# Mutating a helical minibinder against a T9SS sorting domain

The target is a T9SS type A sorting domain-containing protein from Flavobacteriaceae, possibly just one domain of it: CLGTVTSATYTFTTEMDPSLSTEEFESNNSISHFYNVNTNDLTFKSSSLPFTNVEIYSILGQQVLNNKLSETNETISLSNLTDGIYIAKVSVDGRTEAIKFVKK

The starting binder has 68 residues: SNSEEEEEEYEREFKQREKYHREYIRELKKVLKNAPPEDQEIIREIIRDEEEQFRKVRREYEARKRAQ

Backbone model:
Amino acid sequence: CLGTVTSATYTFTTEMDPSLSTEEFESNNSISHFYNVNTNDLTFKSSSLPFTNVEIYSILGQQVLNNKLSETNETISLSNLTDGIYIAKVSVDGRTEAIKFVKK
Amino acid sequence: SNSEEEEEEYEREFKQREKYHREYIRELKKVLKNAPPEDQEIIREIIRDEEEQFRKVRREYEARKRAQ
Repeated sequence: CLGTVTSATYTFTTEMDPSLSTEEFESNNSISHFYNVNTNDLTFKSSSLPFTNVEIYSILGQQVLNNKLSETNETISLSNLTDGIYIAKVSVDGRTEAIKFVKK
Repeated sequence: SNSEEEEEEYEREFKQREKYHREYIRELKKVLKNAPPEDQEIIREIIRDEEEQFRKVRREYEARKRAQ
């Protein structure tokens, strides 16, 4: 599991990709995330399309959280997780994006 | 409907995102310092991803400011 991992769809796109149009970039919907270390909350934001699901896995592959989502701005509490490295898989419009994070 | 209030809210949101970024990077570096060797590259990937994502957030914020 130390192979190539992408944190969001827009990290696959270089700024100098001449084949990527403005419309395609916007229609690809940008996803971002951030972690609040003081509250142990992980927030996901989508530029236009709502999230439908989040799954969180330990680095060993055990699923530790599976929540349905419905909004473009979703905050997930990590307070019940032990400290460690995790993979969050978020779903938007039938696509799934994976990010790794540290809960401390 | 007041666009000045919308811009002030946008600035507050960016500053809050910047605060979360700084705090998370600080914690990640502490975790990296104490991590066993097998976890270090994964934690470095997480740091790089957070830095790249925040650079994109900052570029979007600065571009919006220039358009005003």

Two binder helices lie against a site made mostly of strands. Helix 1 meets the target's His33 to Asn38, along with Val102 and Lys104. Helix 2 meets the target's Ser32, His33, Ile59, Ile85, Lys100 and Phe101. Every structure and binding effect here is computed by a model, not measured. Each mutant is built on and compared with the current lead, initially the starting binder.

## The Phe34 and Val102 patches

Y20F removes the hydroxyl from binder Tyr20, which rests against target Phe34 and Asn36. Predicted affinity is far lower, and the model finds no reliable placement for the binder. This position may need a polar group, although the tyrosine shows no hydrogen bond to the target.

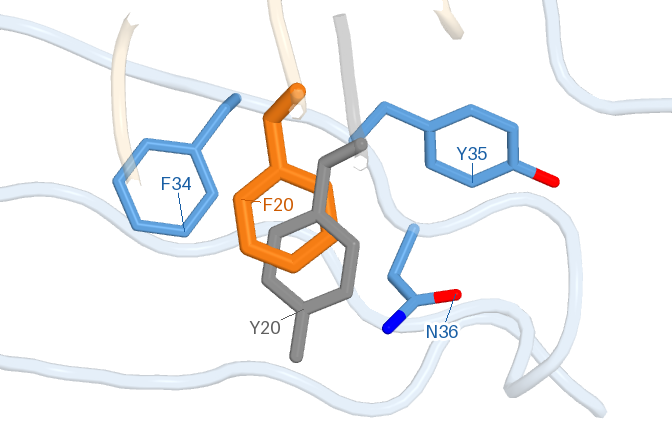
Y20F beside target Phe34, Tyr35 and Asn36, with the old side chain gray, the new one orange and target residues blue, as in all close-ups. Only one of the repeated predictions is pictured each time, with dashes for its possible hydrogen bonds; the discussion ignores those that don't recur across predictions.

L28I/E45Q/E50R alters binder Leu28, which touches target Val102, Glu45, which forms a salt bridge with target Lys100, and Glu50, which has no stable partner. The mutant is predicted to bind much worse, and its position is uncertain. Losing two acids near a lysine could be costly, but the three effects cannot be separated.

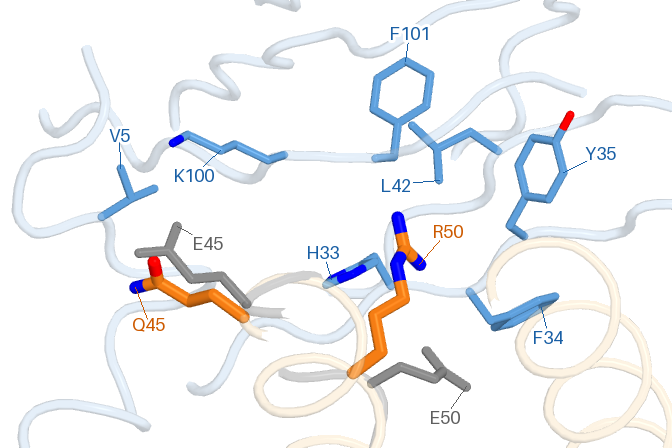
E45Q and E50R overlaid on the lead's pose, near target His33, Phe34 and Lys100.

Y20R puts a flexible, charged side chain in place of the binder's ring at target Phe34 and Asn36. Predicted affinity is higher, and this mutant becomes the current lead. Arg20 keeps both contacts, and binder Glu50 now hydrogen-bonds to target His33, though binder Arg17 sits near the like-charged target Lys45. Position 20 seems to value polarity over an aromatic ring.

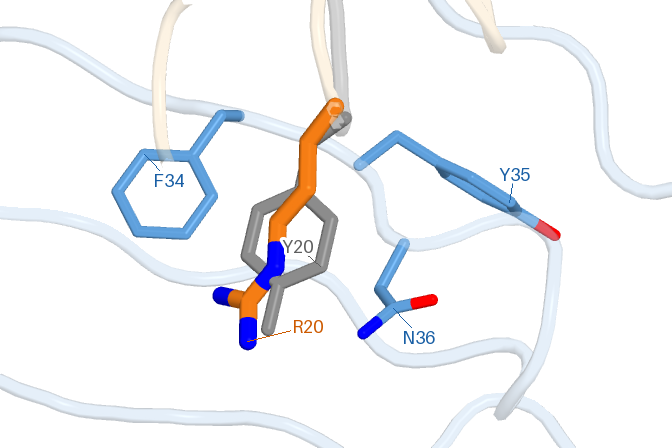
Y20R with target Phe34, Tyr35 and Asn36.

L28T makes the binder's contact with target Val102 smaller and more polar. The result is a large drop in predicted affinity. Thr28 still reaches the valine, joined by binder Ile43 and Ile46, while binder Glu50 loses target His33. Leucine probably covers this nonpolar spot better, and threonine is also a poorer helix former.

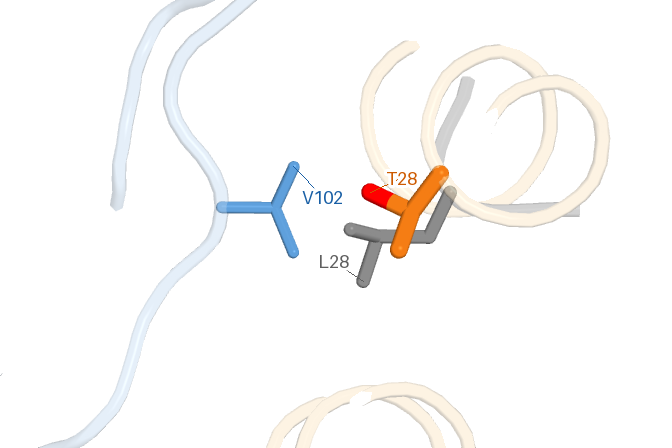
L28T against target Val102.

## Helix 2 and its neighbors along the strands

In E13L/I42L/I46V, the binder gives up Glu13, paired with target Lys45, Ile42, lying on target Ile59 and Ile85, and Ile46, lying on target Lys100 and Phe101. Predicted binding is far worse, with no dependable complex. The missing charge pair or the reshaped hydrophobic surface could each be responsible.

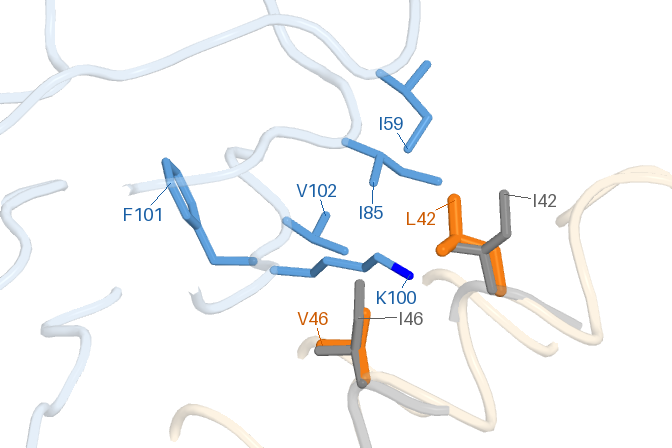
I42L and I46V superposed on the lead's pose, near target Ile59, Ile85, Lys100 and Phe101.

E45V/E50F/V57I replaces binder Glu45 and Glu50, partners of target Lys100 and His33, and enlarges Val57, which grazes target Ser32. Predicted affinity falls steeply, and the binder has no clear docking position. Neither valine nor phenylalanine can make the acids' polar bonds, which is one possible cause.

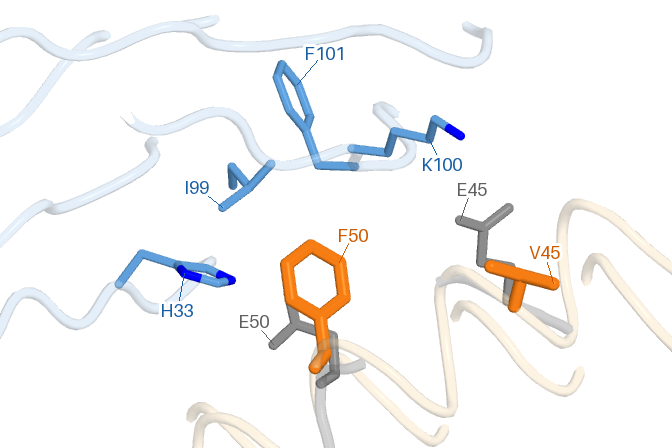
E45V and E50F placed on the lead's pose, near target His33 and Lys100.

Y24H/I46R/Q53H spans both helices. Binder Tyr24 lies on target Tyr35 and Val37 and hydrogen-bonds to the Val102 backbone. Binder Ile46 covers target Lys100 and Phe101, while binder Gln53 touches target Ser32 and bonds to the His33 backbone. This mutant is predicted to bind much worse and cannot be placed with confidence. Histidine may miss the backbone bonds, and arginine may repel the lysine.

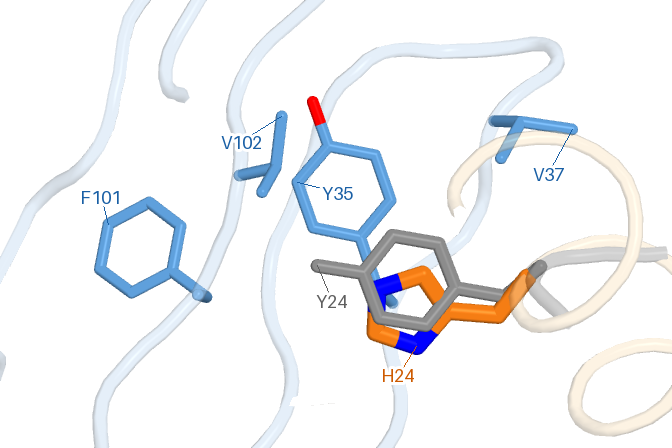
Y24H overlaid on the lead's pose, among target Tyr35, Val37, Phe101 and Val102.

## Around Phe34, Asn36 and Lys45

R20D shortens the binder side chain on target Phe34 and Asn36 and reverses its charge. The mutant is predicted to bind better and takes over as the current lead. Asp20 still touches Phe34 and hydrogen-bonds to Asn36. Binder Glu50 shifts from target His33 to Phe34, and binder Arg17 no longer crowds target Lys45. Since both charges improve on tyrosine, polarity appears to matter here, with the short acid perhaps fitting the asparagine best.

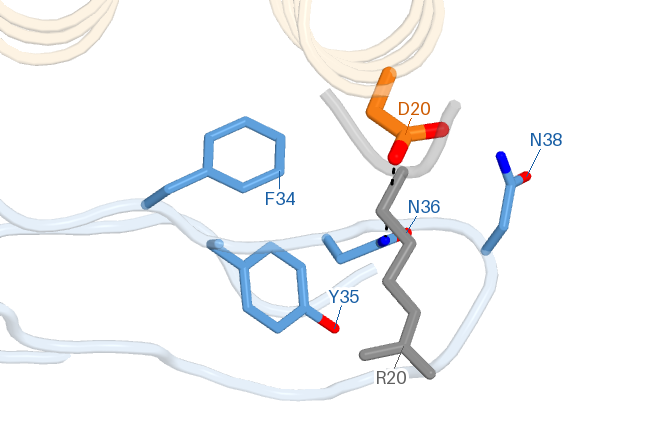
R20D with target Phe34, Asn36 and Asn38.

Q16R/R17D/K56R changes binder Gln16, which has no lasting target contact, Arg17, which leans on target Phe34, and Lys56, which brushes target Ile31. Predicted affinity rises, so all three mutations pass into the current lead. Asp17 keeps Phe34 and joins binder Glu13 in salt bridges to target Lys45. Arg56 hydrogen-bonds to the target's Ile31 backbone, while Arg16 stays unengaged. Binder Glu50 regains its bond to target His33, but Asp20 leaves target Phe34 and now only rests on Asn36. Better charge matching may help, though no mutation is isolated.

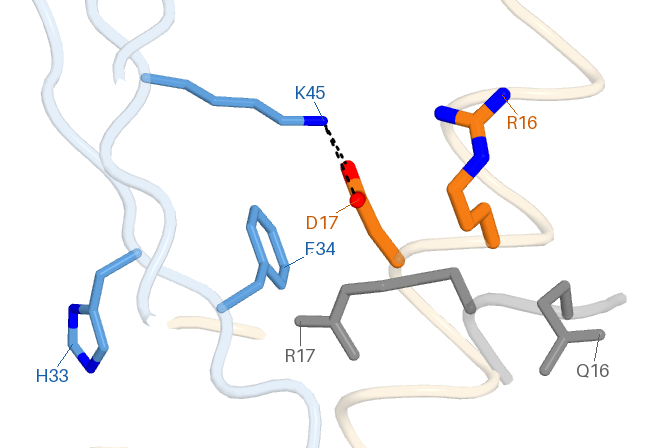
Q16R and R17D near target His33, Phe34 and Lys45.

L28E/F54R/V57L involves binder Leu28, on target Val102, and binder Phe54 and Val57, both on target Phe34. Predicted affinity is much lower. Glu28 stays against the valine, Leu57 touches target Ser32 and Phe34, and Arg54 has no stable contact. Putting charges where nonpolar side chains met nonpolar partners is a likely cost.

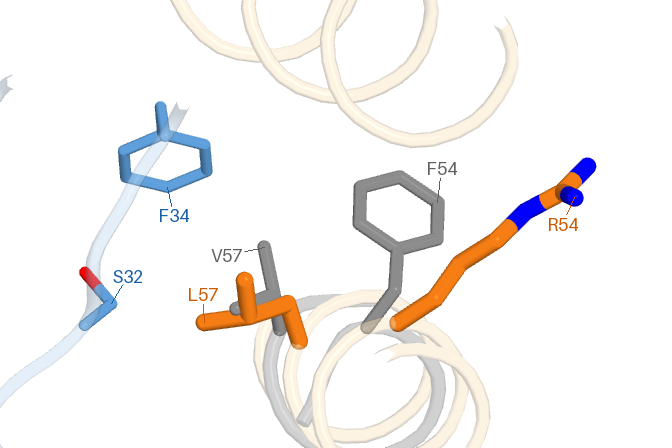
F54R and V57L beside target Ser32 and Phe34.

E13S/E50F/F54Y removes the binder acids that engage target Lys45 and His33 and adds a hydroxyl to binder Phe54, next to target Phe34. The model predicts far weaker binding and offers no trustworthy pose. The lost polar bonds may explain this, though the added hydroxyl could contribute.

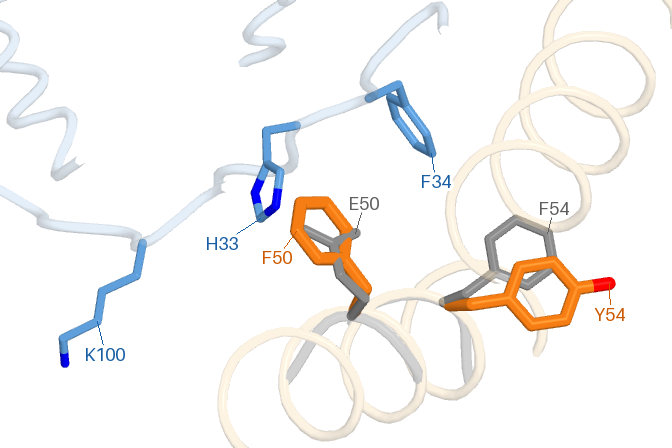
E50F and F54Y superposed on the lead's pose, near target His33, Phe34 and Lys100.

D17S/F54Y/E60F alters binder Asp17, which meets target Phe34 and Lys45, Phe54, also on Phe34, and Glu60, which only skims target Ser30. It is predicted to bind far worse. The binder shifts, leaving Ser17 and Tyr54 without steady partners and bringing Phe60 onto target Phe12 and Thr14. Weaker anchoring and a new hydrophobic patch may together draw it away.

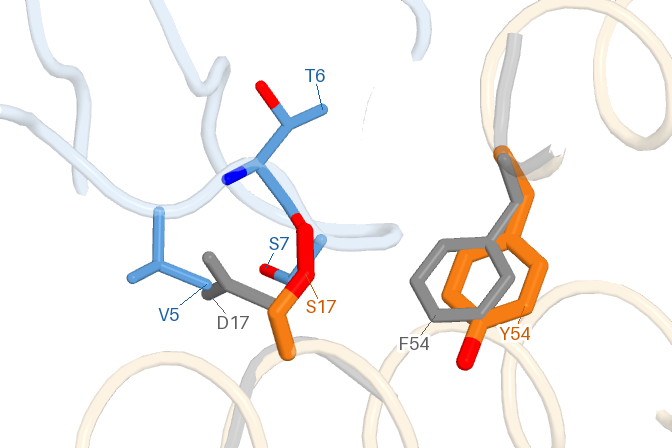
D17S and F54Y near target Val5, Thr6 and Ser7, with the previous binder laid onto the mutant's pose.

## From Val102 across to Ser30

L28F/F54V/E60L enlarges binder Leu28 at target Val102, shrinks Phe54 at target Phe34 and removes the charge of Glu60 near target Ser30. Predicted affinity drops sharply, and no convincing complex emerges. Hydrophobicity alone seems insufficient, perhaps because side-chain size must also match.

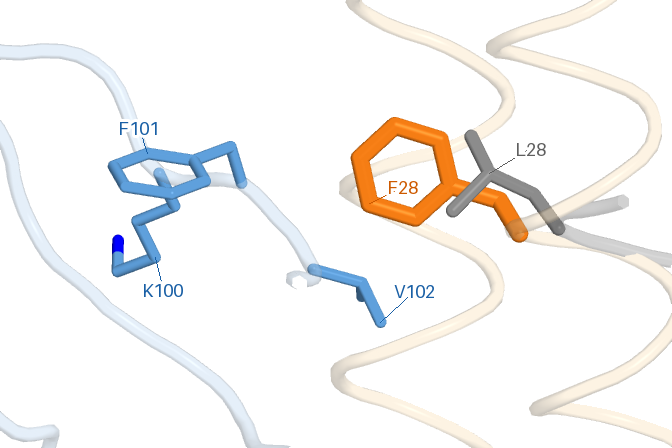
L28F placed on the lead's pose, near target Lys100, Phe101 and Val102.

V31Y/E50T/Q53W changes binder Val31, which touches target Val102 and Lys104, and binder Glu50 and Gln53, which both hydrogen-bond to target His33. The mutant is predicted to bind much worse. Tyr31 retains only Val102, Thr50 hardly reaches His33, and Trp53 lies on target Ile31 and His33 without hydrogen bonds. The added bulk apparently does not repay the lost polar contacts.

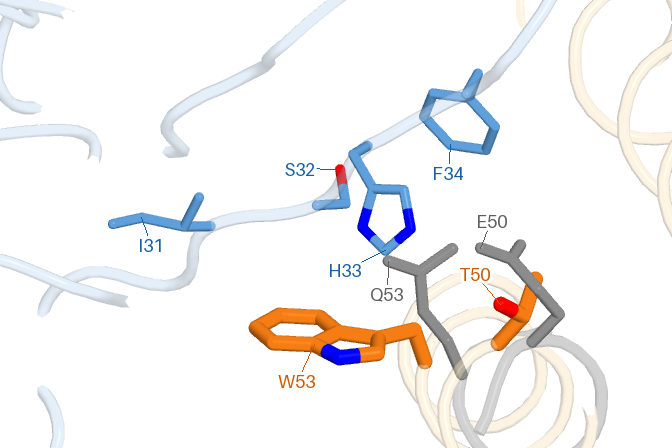
E50T and Q53W along target Ile31, Ser32, His33 and Phe34.

Y24F/I42M/E45W removes the binder hydroxyl that bonds to the target's Val102 backbone, swaps Ile42 on target Ile85, and replaces the acid facing target Lys100. Predicted binding is far weaker, with the binder's placement unresolved. The new residues can make neither that hydrogen bond nor the salt bridge, and either loss might matter.

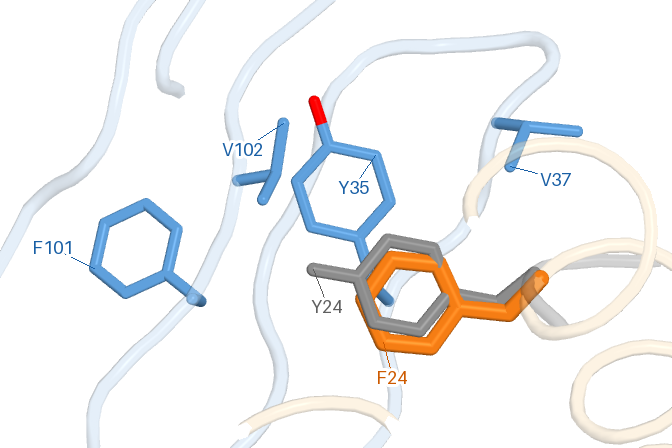
Y24F overlaid on the lead's pose, beside target Tyr35, Val37, Phe101 and Val102.

Q53E turns an amide into an acid where the binder touches target Ser32 and hydrogen-bonds to both backbone and side chain of target His33. Predicted affinity is about the same, so the lead keeps glutamine. Glu53 preserves these contacts, suggesting that length and hydrogen bonding count for more than charge.

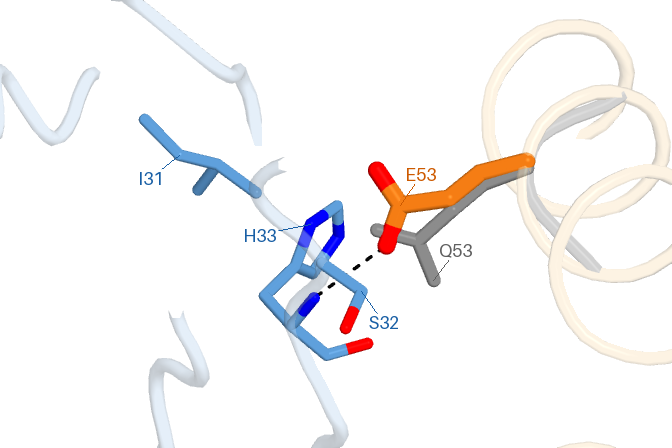
Q53E with target Ile31, Ser32 and His33, the previous binder laid onto the mutant's pose.

D17N neutralizes the binder aspartate that touches target Phe34 and pairs with target Lys45. Predicted binding is essentially unchanged, and aspartate stays. Asn17 keeps Phe34 and hydrogen-bonds to the lysine, so a full salt bridge seems unnecessary here.

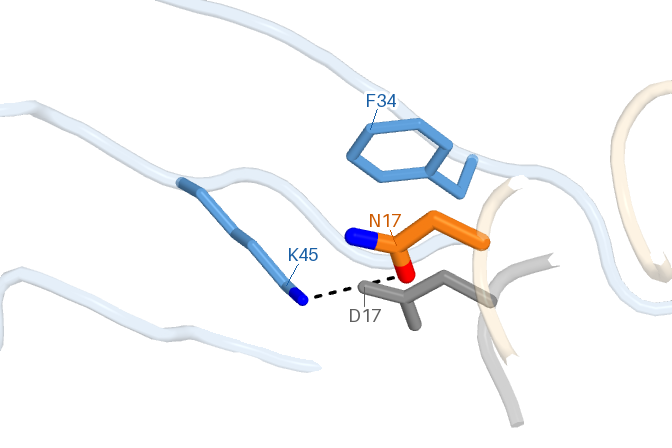
D17N beside target Phe34 and Lys45.

E60K reverses the charge of binder Glu60, at the fringe of target Ser30. Predicted affinity barely moves, and the mutation is not kept. Lys60 hydrogen-bonds to Ser30, while binder Arg56 loses its bond to the target's Ile31 backbone. The two changes may offset each other.

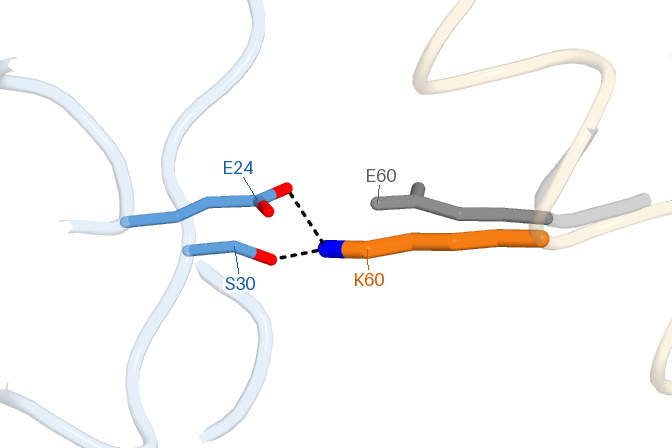
E60K near target Glu24 and Ser30.

## What the target wants from a binder

The best design carries Q16R/R17D/Y20D/K56R. It has a confidently modelled interface and is predicted to bind far better than the starting binder: SNSEEEEEEYEREFKRDEKDHREYIRELKKVLKNAPPEDQEIIREIIRDEEEQFRRVRREYEARKRAQ

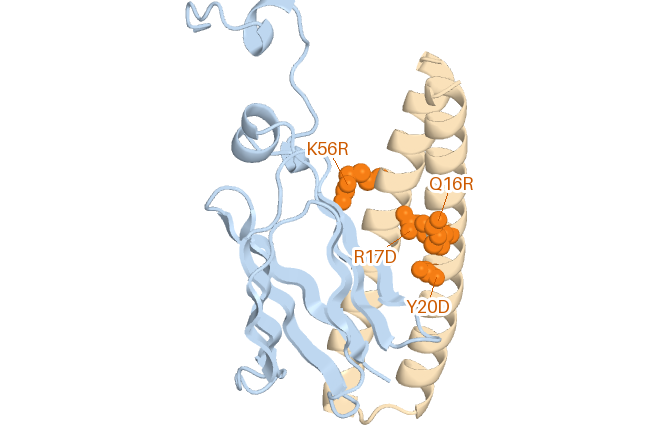
The whole complex, with the target pale blue, the binder pale orange and side chains that differ from the start as orange spheres.

The clearest lessons come from single mutations. At binder position 20, by target Asn36, the predictions favor a polar residue, with aspartate ahead of arginine and tyrosine, and phenylalanine far behind. At position 28, on target Val102, they favor leucine strongly over threonine. Aspartate or asparagine serves at 17, facing target Lys45, and glutamine or glutamate at 53, facing target His33. Position 60 accepts either charge.

Other preferences rest on combined mutations and are less certain. The predictions favor keeping binder Tyr24 and Arg56 for hydrogen bonds to the target backbone, and binder Glu13, Glu45 and Glu50 opposite target Lys45, Lys100 and His33. They also favor the binder's existing nonpolar contacts: Val31 on target Val102, Ile42 on Ile85, Ile46 on Phe101, and Phe54 and Val57 on Phe34.

They argue against trading hydrogen-bonding or acidic side chains for hydrophobic ones, putting charges into the nonpolar patches, and resizing side chains that already fit there.